Interviewer: The target is an acyl carrier protein from Nocardia, and the site mixes exposed hydrophobic side chains with acidic and polar ones. How does an antibody Fv cover the greasy parts without leaving polar groups stranded? Here are the sequences.

Target: MSIVRDLLAEITRMPDFVSEVNSSENLVFAGVNSGDLIRLIAEIEKRYRTAIPADRVETLATISDFEALIVSLEKGHDSQCG

Starting design: VH: QVQLVQSGAEVKKPGSSVKVSCKASGGTYSNNIISWVRQAPGQGLEWMGWINTRRGRTNYAQKFQGRVIITADESSNTAYMELNSLKSEDTAVYYCAKLIISLVYLGSVITLVINVIWGQGTMVTVSS VL: DIVLTQTPLSLPVSLGDQASISCRSSQSLQNSGGYTYLHWYLQKPGQSPKLLIYKTSNRQSGVPDRFSGSGSGTDFTLKISRVEAEDLGVYFCSQLLHNGPETFGAGTKLELK

A model of the two together, with the target as the first chain:
Amino acid sequence: MSIVRDLLAEITRMPDFVSEVNSSENLVFAGVNSGDLIRLIAEIEKRYRTAIPADRVETLATISDFEALIVSLEKGHDSQCG
Amino acid sequence: QVQLVQSGAEVKKPGSSVKVSCKASGGTYSNNIISWVRQAPGQGLEWMGWINTRRGRTNYAQKFQGRVIITADESSNTAYMELNSLKSEDTAVYYCAKLIISLVYLGSVITLVINVIWGQGTMVTVSS
Amino acid sequence: DIVLTQTPLSLPVSLGDQASISCRSSQSLQNSGGYTYLHWYLQKPGQSPKLLIYKTSNRQSGVPDRFSGSGSGTDFTLKISRVEAEDLGVYFCSQLLHNGPETFGAGTKLELK
Repeated sequence: MSIVRDLLAEITRMPDFVSEVNSSENLVFAGVNSGDLIRLIAEIEKRYRTAIPADRVETLATISDFEALIVSLEKGHDSQCG
Repeated sequence: QVQLVQSGAEVKKPGSSVKVSCKASGGTYSNNIISWVRQAPGQGLEWMGWINTRRGRTNYAQKFQGRVIITADESSNTAYMELNSLKSEDTAVYYCAKLIISLVYLGSVITLVINVIWGQGTMVTVSS
Repeated sequence: DIVLTQTPLSLPVSLGDQASISCRSSQSLQNSGGYTYLHWYLQKPGQSPKLLIYKTSNRQSGVPDRFSGSGSGTDFTLKISRVEAEDLGVYFCSQLLHNGPETFGAGTKLELK
């Protein structure tokens, strides 16, 4: 499930760019501005009704990092659709 | 605290190659960009390229394309810069630098913090 | 390619003076999100460069508040309100837009009169 890419495409308004970014690339270095990353964090917090701890936020740099975050949030939250 | 330690000084003949190492220690970030920058005696700073050490993806300055090879060994946290076909004009101090980009809470606000940590430099002298 | 032009190249001062160093870019350094990736370094003799200011005006941890950065677009300034002996050396501006080449100004040597 690529909710991270869907959210990023919506936030950045650059769906073609987001589809081409490698999941292991640092997003700021790849061209995503920090405001959009901060909005991504806020959208994840909103969707999962949680606050992401500060030490966890500091580790979020790549699409893969955000995907791993979401996996961990879904483990603590019963997924209704699989 | 991130520290970068580079290999020792080298004296090389024209036409040979040099490989400089840069070992990173400390830090817990996912940030994996290592840049290589050189400084000829009495001159300014000249960017050579960078590597994403997690993927091995590189970008080389056009001036060095075809002569420079930047690599990384993730298991030892070490990046390497190899410069081939050395000329006397390549005499310089060679630096590695790690770009650290973090999202950090400052109070209740998430802020982008950038740091760049430099190695101590490696003198490479090219003379006949 | 982006060219950074620093002025002056040499800045003689007395301790306690104010100092001002200019960096001018050949192209705007402001990206589509409004961020400006202009940085300032100090290099003391025999040492590696040390980051002082990132993103135009942000002081790196441990940098005294007598250092300040400002500017936008193509024109940027580093100011030192009261020069101390430990501030002497060569100051470089640099830019690194995302995924692109990094470039540096030629440097400004801050030295005693």

Designer: Every structure and binding outcome we discuss is computed, not measured. HC and LC mark the binder's heavy and light chains, each numbered sequentially, and the parent is the best design so far. At the start, both chains gather around target Phe29, while the third HC loop reaches across target Leu37, Ile38, Ile41 and Val57.

Interviewer: What comes of HC L103P + LC Y35Q?

Designer: The pair is predicted to be very harmful. HC Leu103 rests on target Leu37, whereas proline meets target Ile41, Val57 and Glu58 in a shifted pose. LC Gln35 loses the tyrosine's contact with target Asn33, and some packing on target Val28 and Phe29 goes too. Either substitution could be responsible.

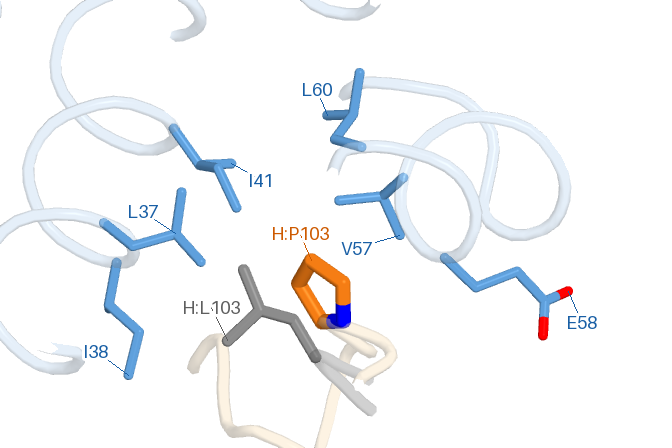
HC L103P near target Leu37, Ile41, Val57 and Glu58, with the old side chain gray, the new one orange and target residues blue. Dashes in these pictures mark polar contacts in a single prediction; the discussion ignores those that don't recur across predictions.

Interviewer: And HC L112D?

Designer: It is far inferior by the score. The leucine lies against target Val28 and Ser34, and with aspartate the model cannot place the binder reliably. Putting a charge beside that valine may be costly in this parent.

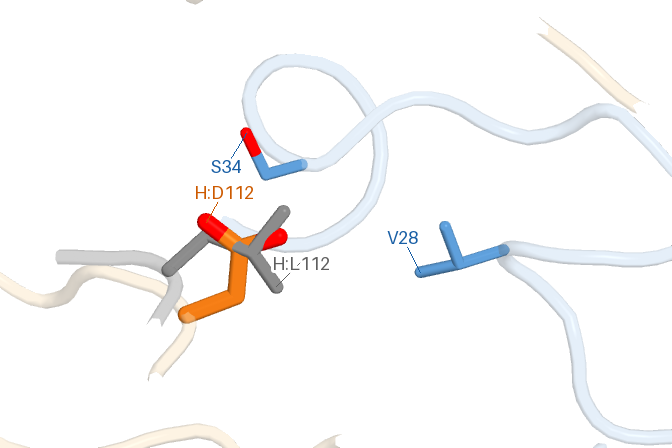
HC L112D beside target Val28 and Ser34.

Interviewer: How does HC L103R + LC N99I fare?

Designer: By the model, it is much less likely to bind, and its position is uncertain. Arginine brings charge to a contact with target Leu37. Isoleucine cannot make the side-chain hydrogen bond from LC Asn99 to the backbone of target Ala30. Both are plausible costs.

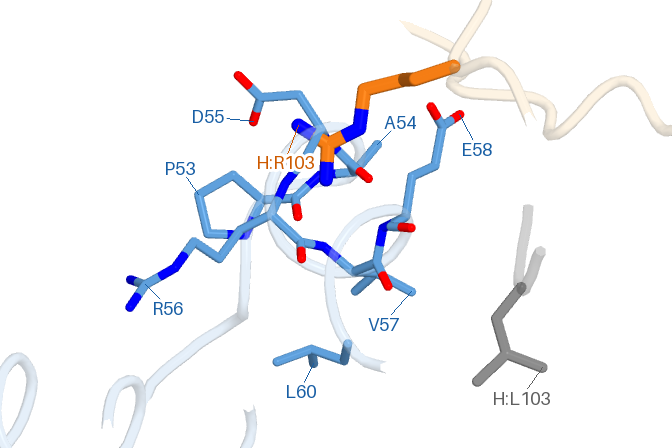
HC L103R, laid onto the parent's pose, near target Ala54, Val57 and Glu58.

Interviewer: What about HC I110P + L112H?

Designer: That is predicted to be strongly harmful. HC Ile110 nestles among target Ile38, Ile41 and Val57, and HC Leu112 covers target Val28. No dependable pose emerges, so I can only infer that lost hydrophobic packing, or proline's constraint on the loop, is to blame.

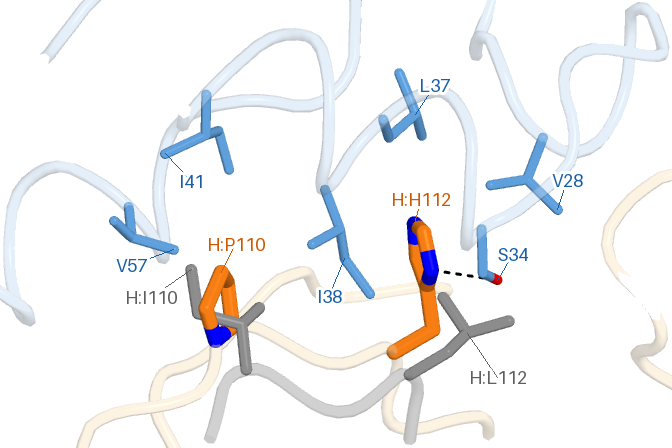
HC I110P + L112H with target Val28, Ser34, Ile38, Ile41 and Val57.

Interviewer: What happens with HC R54F + L112D?

Designer: It is superior by the score and becomes the parent. HC Arg54 only grazes target Ser24 and Thr62, but phenylalanine lies against target Asn22, Ser24 and Glu25. HC Asp112 hydrogen-bonds to target Ser34. The pose shifts, giving HC Asn31 bonds to the backbone of target Ser24 and Asn26, while HC Trp50 and LC Leu96 leave target Phe29. Since the aspartate alone does badly, the phenylalanine makes the difference here. Whether the aspartate adds anything is unknown.

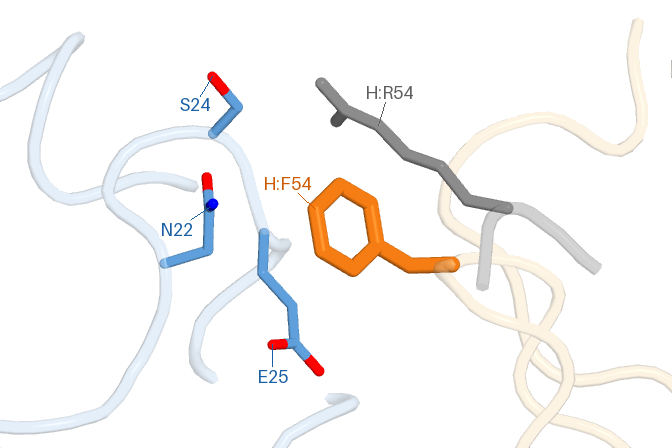
HC R54F near target Asn22, Ser24 and Glu25, with the old binder laid onto the new pose.

Interviewer: From that parent, what does HC F54H + LC N31S do?

Designer: It makes binding much less likely, by the model. Histidine keeps the contact with target Ser24 but loses target Asn22 and Glu25, and the shorter serine gives up LC Asn31's hydrogen bond to target Asn33. This trial cannot separate those losses.

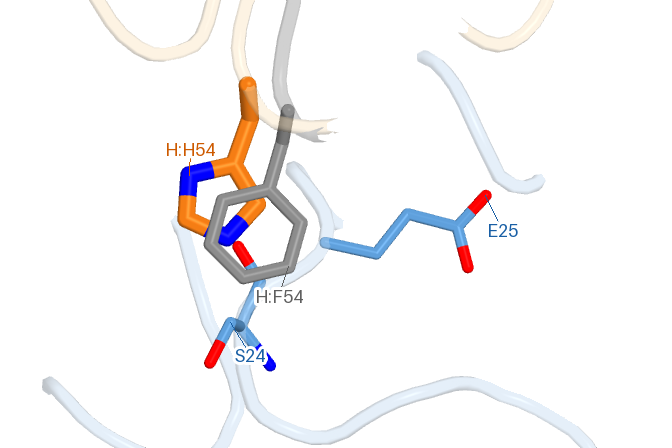
HC F54H near target Ser24 and Glu25, with the old binder laid onto the new pose.

Interviewer: And HC T111S?

Designer: It is predicted to be harmless but no gain, so the parent stays. Threonine and serine both just brush target Ile38, which suggests the methyl group does little.

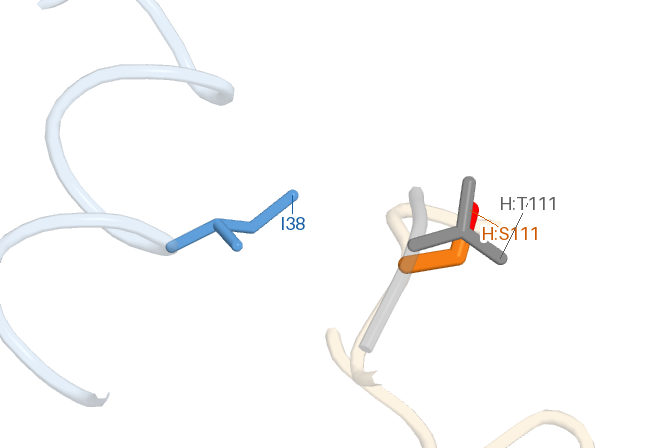
HC T111S beside target Ile38.

Interviewer: How about HC Y105F?

Designer: By the score, it is far inferior. In this parent the tyrosine hydrogen-bonds to target Glu45 and the backbone of target Ile52. Phenylalanine still touches target Ala54 and Val57 but makes neither bond. Only the hydroxyl is removed, so those polar contacts appear to matter greatly.

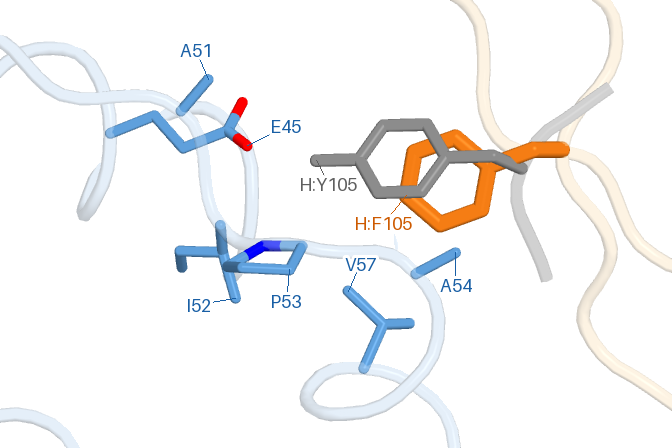
HC Y105F among target Glu45, Ile52, Ala54 and Val57.

Interviewer: What is the outcome of HC I33V + F54W?

Designer: Together they are predicted to be very harmful. Valine still meets target Phe29, and tryptophan still meets target Asn22, Ser24 and Glu25. The contacts do not explain the drop.

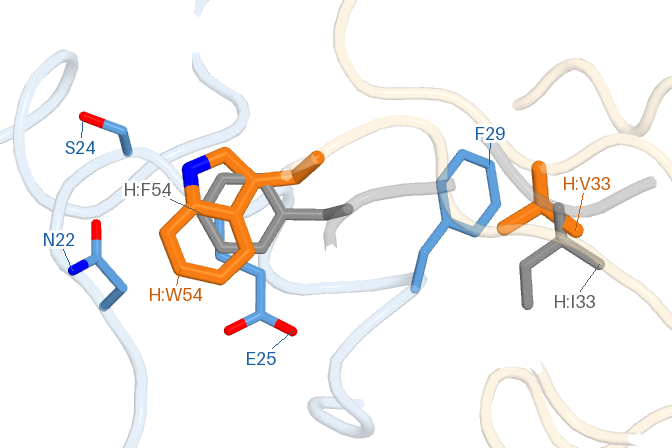
HC I33V + F54W with target Asn22, Ser24, Glu25 and Phe29.

Interviewer: And HC R57N + L103Y?

Designer: That variant is far less likely to bind, by the model, which finds no convincing placement. Neutral asparagine cannot keep HC Arg57's salt bridge to target Glu25. Tyrosine may also be too bulky where HC Leu103 now touches target Ile38.

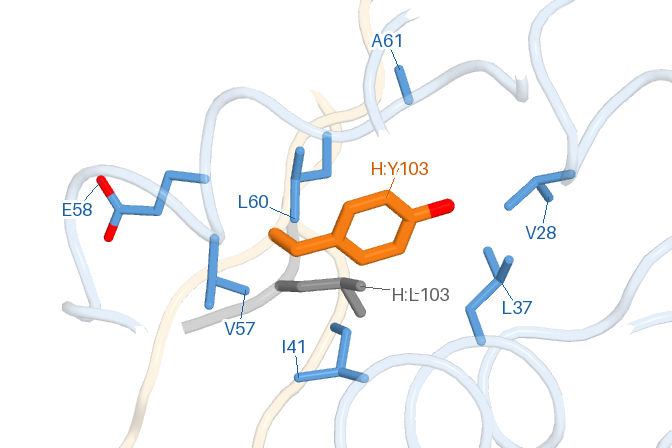
HC L103Y near target Val28, Leu37, Ile41 and Val57.

Interviewer: Where does HC R55Y + L99F land?

Designer: It is much inferior by the score, with no trustworthy pose. HC Arg55 hardly reaches target Asn22, whereas HC Leu99 presses on target Phe29. Crowding at Phe29 is one possibility, though the tyrosine cannot be cleared.

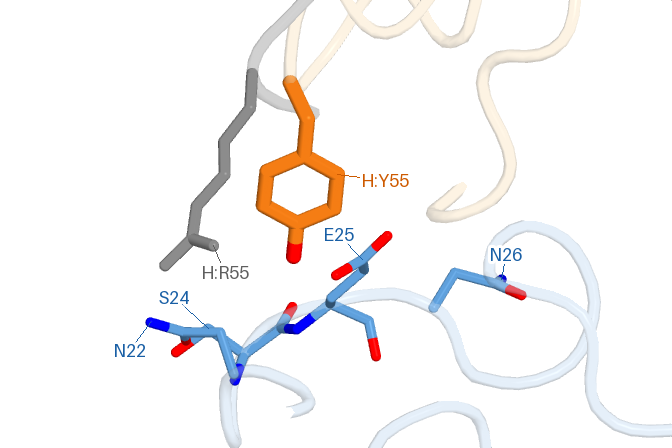
HC R55Y, laid onto the parent's pose, near target Asn22, Ser24, Glu25 and Asn26.

Interviewer: What about HC L99P alone?

Designer: It is predicted to be severely harmful, and the pose is again uncertain. Proline has less reach than leucine and restricts the backbone, so it may uncover target Phe29 or distort the loop's base.

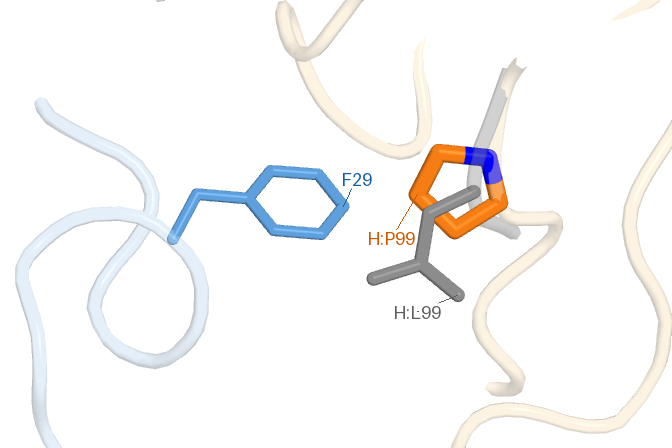
HC L99P, laid onto the parent's pose, beside target Phe29.

Interviewer: How does HC Y105R fare?

Designer: It is predicted to be helpful and is carried forward. Arginine keeps the bond to the backbone of target Ile52 and the contact with target Ala54, and the hydrogen bond to target Glu45 becomes a salt bridge. Some packing on target Val57 and Glu58 is lost. Taken with the phenylalanine trial, this suggests that the position needs a hydrogen-bond donor, preferably a positive one.

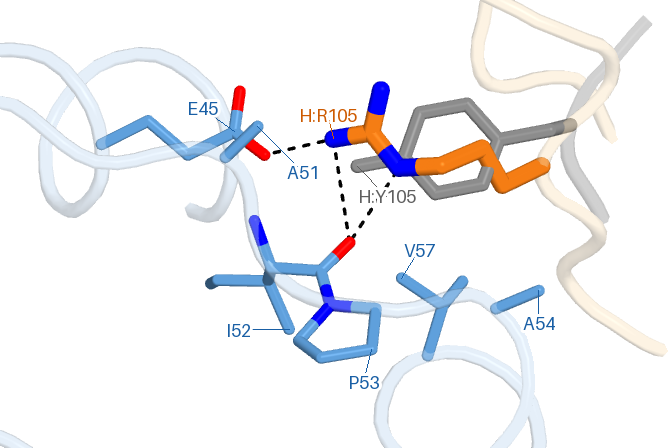
HC Y105R among target Glu45, Ile52, Ala54 and Val57.

Interviewer: And HC N31S + LC Y35F?

Designer: The pair is inferior by the score. Serine loses HC Asn31's bonds to the backbone of target Ser24 and Asn26, along with its packing there. LC Phe35 keeps the contact with target Gly35 and adds target Ile38, so I suspect the serine, though it is not tested alone.

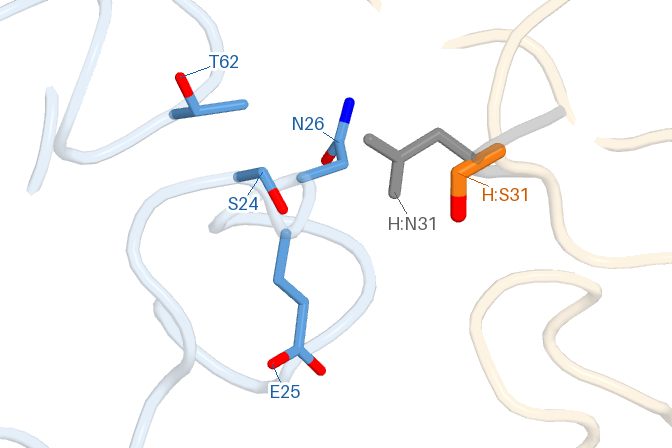
HC N31S near target Ser24, Glu25 and Asn26.

Interviewer: What comes of HC T111Y?

Designer: By the model, it is about as likely to bind as the parent, which stays. Even this large ring only skims target Ile38. Elsewhere, HC Arg105 gains contact with target Val57 while HC Leu103 loses target Leu37.

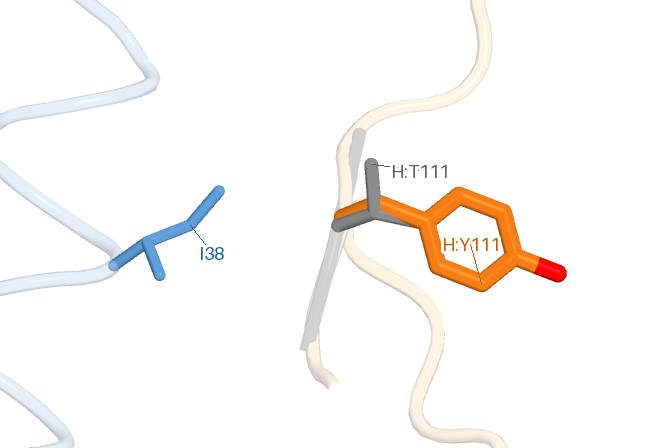
HC T111Y beside target Ile38.

Interviewer: And LC N31A + Y35F?

Designer: This variant is more likely to bind, by the model, and both substitutions are kept. Alanine gives up the contact with target Asn33, and the LC ring moves from target Gly35 to Ile38, a natural partner for phenylalanine. LC Asn99 gains packing on target Phe29 and a bond to its backbone, while HC Arg57 loses its bond to that backbone. Neither substitution can take sole credit.

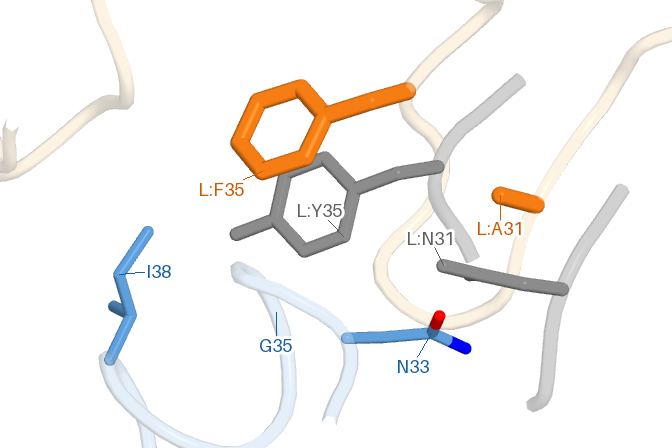
LC N31A + Y35F with target Asn33, Gly35 and Ile38.

Interviewer: Which design is best overall?

Designer: The one carrying HC R54F + Y105R + L112D and LC N31A + Y35F. It is far superior to the start by the score, and its interface is predicted with confidence.

Final design: VH: QVQLVQSGAEVKKPGSSVKVSCKASGGTYSNNIISWVRQAPGQGLEWMGWINTFRGRTNYAQKFQGRVIITADESSNTAYMELNSLKSEDTAVYYCAKLIISLVRLGSVITDVINVIWGQGTMVTVSS VL: DIVLTQTPLSLPVSLGDQASISCRSSQSLQASGGFTYLHWYLQKPGQSPKLLIYKTSNRQSGVPDRFSGSGSGTDFTLKISRVEAEDLGVYFCSQLLHNGPETFGAGTKLELK

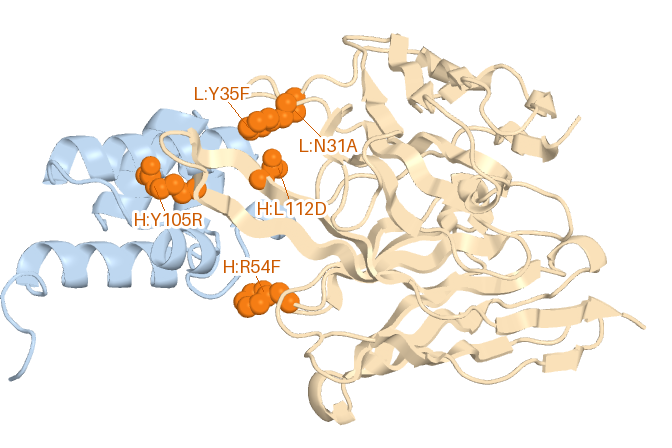
The whole final complex, with the target pale blue, the binder pale orange and side chains that differ from the start as orange spheres.

Interviewer: So what does this target want from a binder?

Designer: The predictions favor an aliphatic core: HC Ile33, Leu99 and Ile101 around target Phe29, HC Leu103 on target Leu37, and HC Ile110 among target Ile38, Ile41 and Val57. Around it, they favor HC Phe54 against target Asn22, Ser24 and Glu25, and a positive donor at HC position 105 for target Glu45 and the Ile52 backbone. The best model also has HC Asn31 and LC Asn99 bonding to target backbone, HC Asp112 and LC His98 bonding to target Ser34, and LC Phe35 on target Ile38. HC position 111 tolerates both smaller and larger side chains.

The predictions argue against proline at HC position 99, losing the donor at HC position 105, and HC Asp112 without HC Phe54. Proline, charge or extra bulk elsewhere in the core also looks unfavorable, as do other rings at HC position 54, though that evidence comes only from paired substitutions.